# A minibinder against 2-oxo-4-hydroxy-4-carboxy-5-ureidoimidazoline decarboxylase

The starting design was an 88-residue minibinder that rested its second and third helices on this decarboxylase from Actinomycetes. All structures here were modelled, so every effect on binding is a prediction and none is a measurement.

Target: MHPGLQELNTLPADQAEEQLAACCAARTWVARMVASRPYADVEELLTTSDRVIGELGPDDLAEALAAHPRIGQRVGGSSTEATWSRQEQSGMEDADAEVRAALREGNVAYEERFDQVFLVRAAGRSPAEMLTELRRRLRNDPETEQREVAEQLRQITRLRLERSLQA

Starting binder: RRRFSRREFERILELRLRRIARRFGVDYDEVRRLFDESYRSIKPVYREYNGDDDYDDDDDDYEYDEDELAFAARIANLVARRIRRRQQ

A model of the two together, with the target as the first chain:
Amino acid sequence: MHPGLQELNTLPADQAEEQLAACCAARTWVARMVASRPYADVEELLTTSDRVIGELGPDDLAEALAAHPRIGQRVGGSSTEATWSRQEQSGMEDADAEVRAALREGNVAYEERFDQVFLVRAAGRSPAEMLTELRRRLRNDPETEQREVAEQLRQITRLRLERSLQA
Amino acid sequence: RRRFSRREFERILELRLRRIARRFGVDYDEVRRLFDESYRSIKPVYREYNGDDDYDDDDDDYEYDEDELAFAARIANLVARRIRRRQQ
Repeated sequence: MHPGLQELNTLPADQAEEQLAACCAARTWVARMVASRPYADVEELLTTSDRVIGELGPDDLAEALAAHPRIGQRVGGSSTEATWSRQEQSGMEDADAEVRAALREGNVAYEERFDQVFLVRAAGRSPAEMLTELRRRLRNDPETEQREVAEQLRQITRLRLERSLQA
Repeated sequence: RRRFSRREFERILELRLRRIARRFGVDYDEVRRLFDESYRSIKPVYREYNGDDDYDDDDDDYEYDEDELAFAARIANLVARRIRRRQQ
């Protein structure tokens, strides 16, 4: 049994909720993940997370996104979660000013259209690829965009869960 | 870069929440209650995700930045989404 998973399985519920909220802020997701303990292995944890995220309604998804920084926002501090936010944007440190300005404008446009932060798993993507993705997503109808958001959240949450077990 | 006093922040927030109340024909006090509930719940997570350890709106001298104002606006939009869904 992974030591971090054994710890998650045995934490008092309020502490497990706090640890899980660092991975996804949707209260429905946090509650269901706590209620599904104990997990037999990491794969069961991740698969359960995927299933719960797939069941979230639009309001739950918006709640999950509300805490996230905008892509291109500089994130300070030394907390584990701030470090994860910076890692999720790891390619943006090399972005030139023109790309940053375009992403800033795109973030405003996206939030005006969809009433939520633009969420993308940025690892392994260049700033130009993220800008292309943002522009493509801006053209989606709302239902399509919600499915893409759920997929991005699923991937980010998996990464954060794995990182959380290593802490 | 721009900072907002607590009074400025509250004025901007109140105007937004009153607009939501008017838009959906609901009482301002109910909109504010929903906002306060969600804001209290998500703010600790926001602080952690953004490395915003200085975010302390219990301090009368605290000055909010544009990102914190945008965060409050996102919480207000979440409330608006929930009100709209209840009415459908």

Helix 2 ran past the target's R27 and A67 and ended in Y49 and N50, which lay among target loops. Helix 3 crossed the target's A62, E63 and A66, with R85 forming a salt bridge to target D59. Each variant was made from the best design so far, called the baseline, and compared with it. Mutations always refer to the binder.

## The tip of helix 2 and the arginines of helix 3

The first variant was Y49→T + N50→T + R81→H. Y49 had hydrogen-bonded to the backbone of target A21, A22 and C24 and packed against A67, H68 and R160. N50 had bonded to target A67 and Q73, and R81 to target F114 and Q116. Predicted binding was greatly reduced, and no reliable placement emerged. The shorter side chains may have fallen short of these partners, though no single mutation could be blamed.

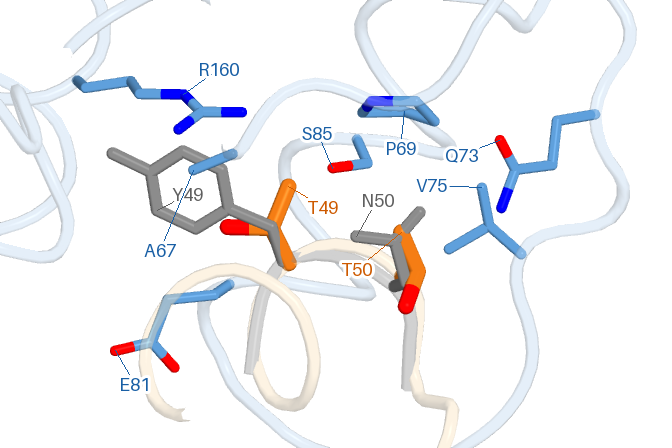
Y49→T + N50→T near target A67, Q73 and R160, with old side chains in gray, new ones in orange and target residues in blue. Only one of the repeated predictions is pictured each time, with dashes for its possible hydrogen bonds; the text goes by what most predictions agree on, which may be fewer bonds.

V45→M + R74→E replaced a valine resting on target A67 and an arginine bonded to the backbone of target A66. The variant scored far below the baseline, and its position on the target was uncertain. Glutamate cannot donate arginine's hydrogen bond, and methionine may have fitted poorly.

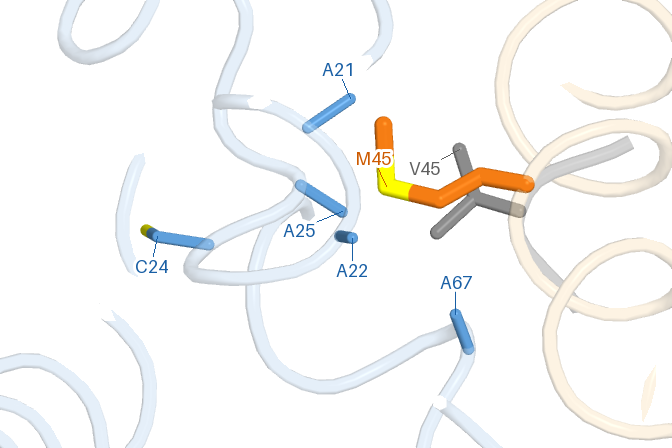
V45→M overlaid on the baseline complex, near target A21, A25 and A67.

E48→N + Y49→M changed the tyrosine along with its neighbor, which had lain against the like-charged target E81 and made backbone bonds to target S79 and A82. Predicted binding was essentially unchanged. N48 kept those bonds, while M49 lost the ring's hydrogen bonds but still packed on target A67 and H68. Either those bonds were dispensable, or removing the charge at 48 offset their loss.

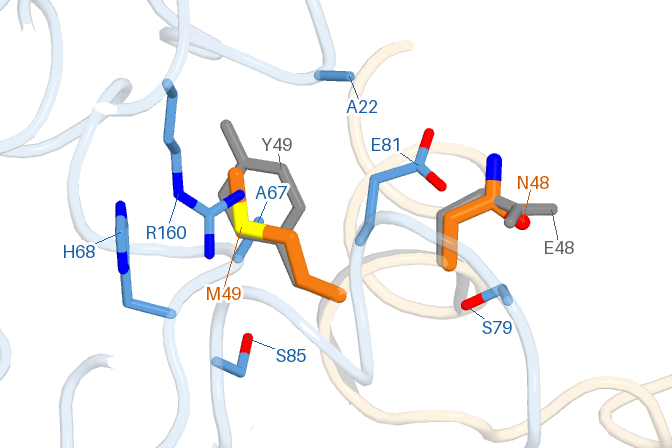
E48→N + Y49→M beside target A67, H68, S79 and E81.

Y49→V + G51→V + R81→F altered Y49, R81 and a loop glycine that grazed target V75 to G77. Computed binding went down. The binder shifted, neither valine held a lasting contact, and F81 settled on target P58, A62 and Q116. Valine was perhaps too short to hold the tip of helix 2 in place.

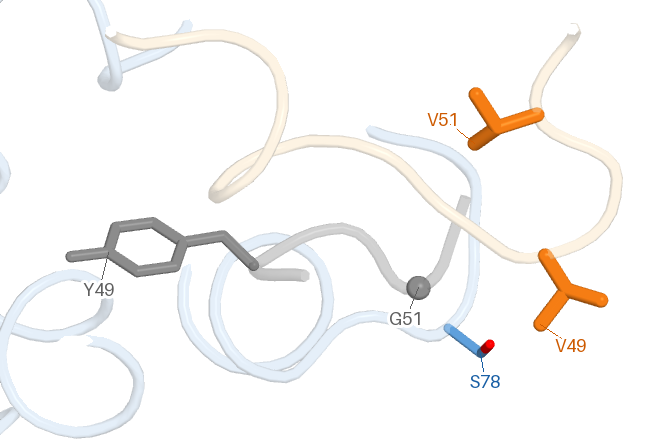
Y49→V + G51→V near target S78, with the two binders superimposed.

In S38→Q + R81→E, the serine had only brushed target R27, whereas the arginine had packed on target A62 besides making its hydrogen bonds. The pair was computed to be highly unfavorable and gave no dependable complex. A carboxylate near target D59 and D115 was a plausible cause, although it was not tested alone.

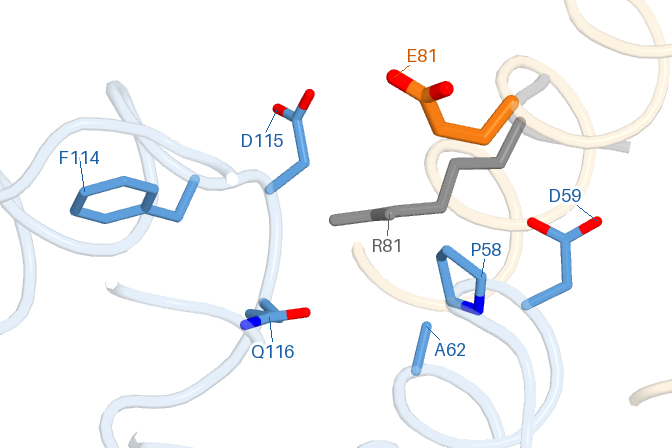
R81→E overlaid on the baseline complex, among target D59, A62, F114 and D115.

## Along helix 2 and the start of helix 3

S41→R lengthened a residue that had packed against target R27. The modelled interaction got stronger, and this variant became the baseline. R41 still lay against target R27 but also formed a salt bridge with target E63. Reaching that acid apparently outweighed the like charge nearby.

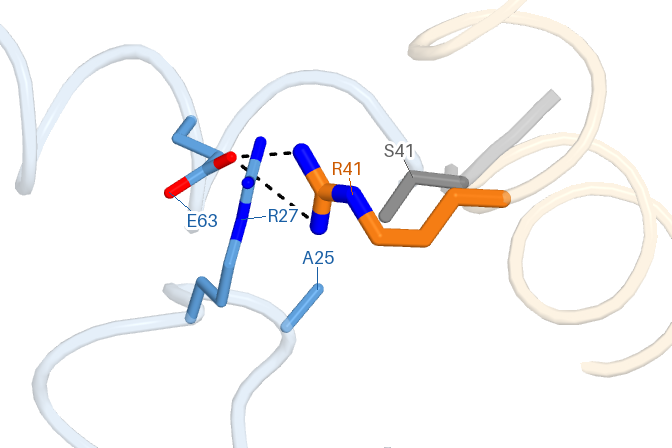
S41→R with target A25, R27 and E63.

D67→N neutralized an aspartate that touched target Q73. The variant scored about level with the baseline and was set aside. Asparagine made the same contact, suggesting that the charge mattered little there.

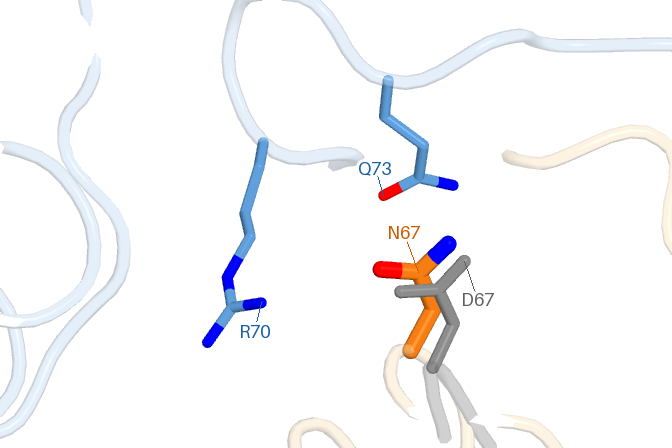
D67→N next to target R70 and Q73.

Y49→D put a small acid in place of the ring that sat among target A22, A67, H68 and R160. Computed binding fell sharply, and the binder could not be placed with confidence. This lone mutation showed how sensitive the position was. Aspartate probably left the pocket underfilled while bringing a negative charge close to backbone carbonyls and target E81.

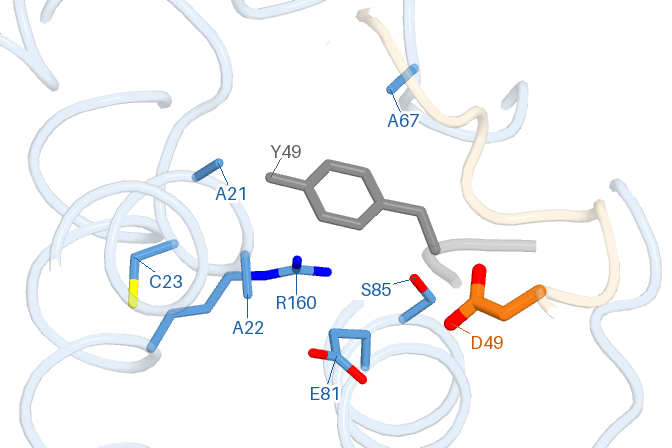
Y49→D overlaid on the baseline complex, near target A22, A67, E81 and R160.

V45→I + E48→L + D67→N changed the residues touching target A67, E81 and Q73, respectively. Predicted binding was improved, and all three mutations were carried forward. I45 reached target A21 and A25 as well as A67, while L48 kept the backbone bonds and packed on target E81 without repelling it. Since D67→N had been neutral alone, the gain probably came from fuller packing at 45, the change at 48, or both.

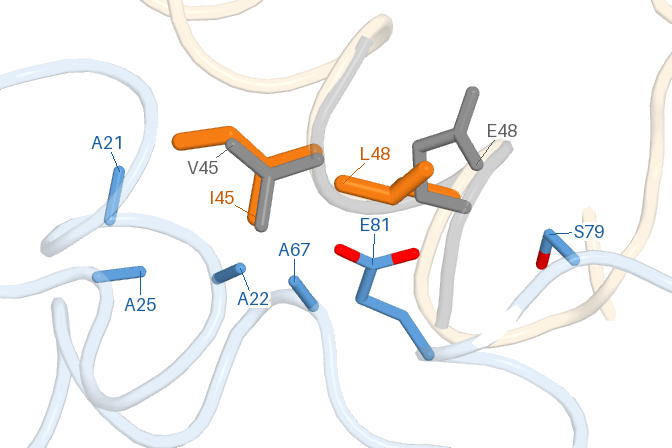
V45→I + E48→L with target A21, A25, A67 and E81.

## The face of helix 3 and its neighbors

R41→T + F71→M + R74→Y replaced the arginine paired with target E63 and two residues that contacted target A66. The modelled interaction got weaker. T41 lost the salt bridge and M71 scarcely reached target A66, although Y74 spread over target A62, A66, Q116 and V117. That added packing seemingly did not cover the losses, which included R81's salt bridge to target D59.

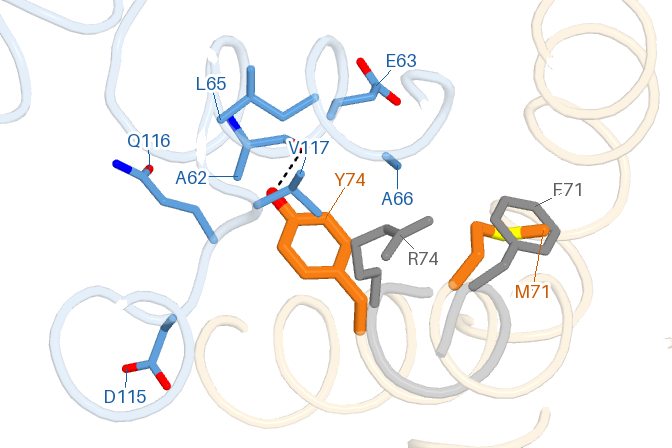
F71→M + R74→Y against target A62, A66, Q116 and V117.

Y49→L + L78→Q exchanged the pocket tyrosine and a leucine lying on target A62 and E63. This scored far below the baseline. L49 still touched target A67 and R160 but no longer A21, A22 or H68. Q78 bonded to the backbone of target A62 and left E63. Poorer nonpolar packing at either site could have been responsible.

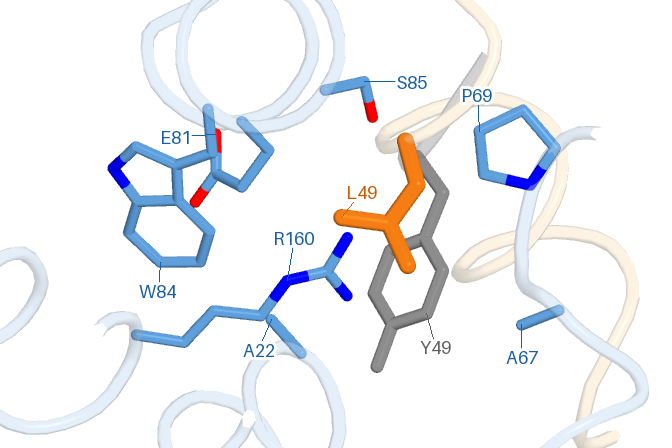
Y49→L among target A22, A67, E81 and R160.

I45→M + G51→A + R81→P changed the isoleucine on the target's alanine patch, the lightly touching glycine, and the arginine that now paired with target D59. Predicted binding was much reduced. M45 retained only target A21, A51 remained peripheral, and P81 made no stable contact. Proline removed the salt bridge and may also have distorted helix 3.

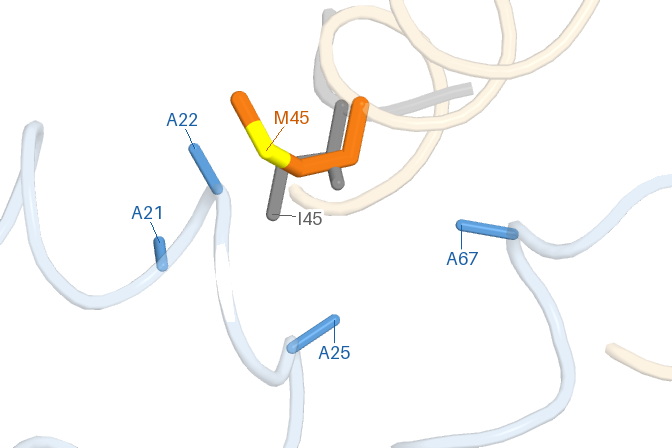
I45→M beside target A21, A22, A25 and A67.

## The connecting loop and the flanking helices

D52→V altered a loop residue with no consistent target contact. Computed binding held about steady, so the baseline stayed. Valine did not engage the target either, which probably explained the indifference.

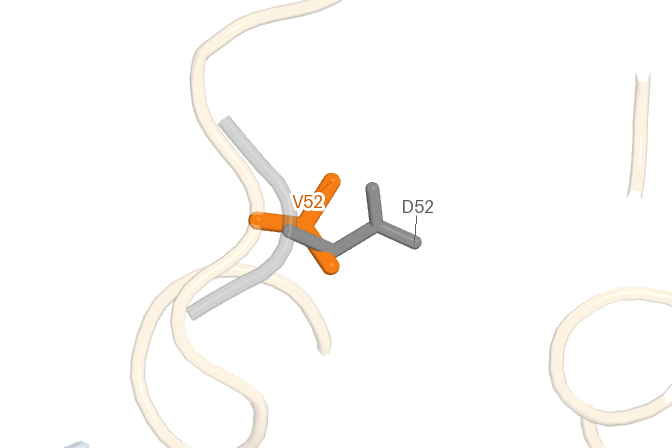
D52→V, with no target residue close enough to be drawn.

Y49→L + N50→E + N77→Y replaced both residues at the tip of helix 2 and an asparagine resting on target D115. The combination was computed to be very unfavorable, with no trustworthy binding position. Glutamate could not have donated N50's hydrogen bond to the backbone of target A67, but the other mutations may have contributed too.

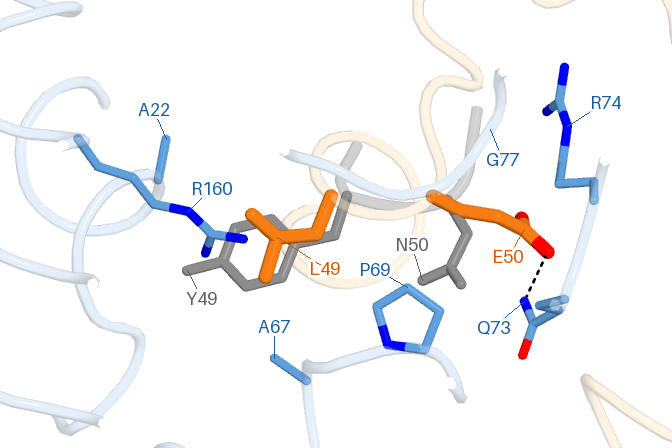
Y49→L + N50→E near target A22, A67, Q73 and R160.

Y49→W + D54→N enlarged the ring in the pocket and changed a loop residue that had no regular partner. Predicted binding was about the same, and neither mutation was kept. W49 bonded to the backbone of target A22 and packed on A67, H68, E81 and R160, while N54 stayed clear. Another large aromatic evidently could do tyrosine's job.

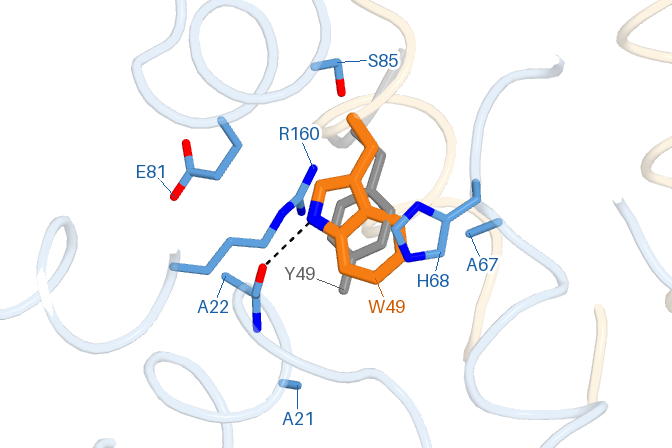
Y49→W among target A22, A67, H68 and R160.

I42→L + L78→F changed a residue that just skimmed target E63 and A67, and the leucine on target A62 and E63. Computed binding went up, and both mutations were retained. L42 remained marginal, and F78 had the same partners as the leucine. Elsewhere, R23 paired with target D115 and E37 with target R27, while I45 and R81 lost some packing. The broader ring may have seated helix 3 better, but the local contacts did not settle the cause.

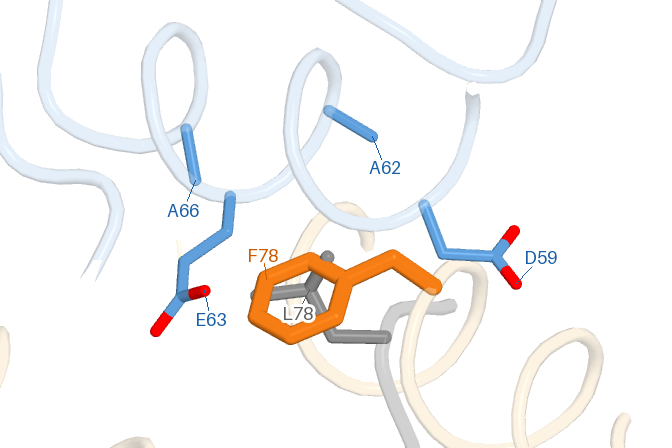
L78→F over target D59, A62, E63 and A66.

## What the target wants from a binder

The best design carried S41→R + I42→L + V45→I + E48→L + D67→N + L78→F. It scored far above the start, and its interface was modelled with confidence.

Final binder: RRRFSRREFERILELRLRRIARRFGVDYDEVRRLFDESYRRLKPIYRLYNGDDDYDDDDDDYEYDENELAFAARIANFVARRIRRRQQ

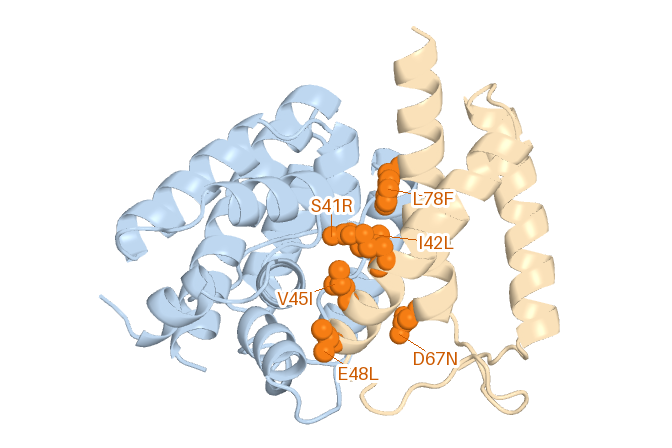
The final complex, with the target in pale blue, the binder in pale orange and side chains that differ from the start as orange spheres.

The predictions favored a large, uncharged side chain at binder position 49, filling the pocket between target A22, A67, H68 and R160. Tyrosine and tryptophan served, as did methionine alongside N48. Aspartate was strongly disfavored, and threonine, valine and leucine appeared only in losing combinations. Next door, N50 supplied hydrogen bonds to target A67 and Q73.

Nonpolar residues suited the target's alanine-rich surfaces: I45 on A21 and A25, F71 on A66, and F78 on A62. L48 avoided placing an acid against target E81. These preferences came from combined mutations, so their individual worth remained uncertain.

The predictions also favored positive charge facing the target's acids, most clearly R41 against E63. In the final model, binder R74, R81, R82 and R85 paired with target E111, D115, D59, D60 and E63. Every variant that removed R74 or R81 scored lower, though always with other mutations present. Binder positions 52, 54 and 67 tolerated the changes tried. The changes to avoid were a small or charged residue at 49, acids at 50, 74 or 81, and proline within helix 3.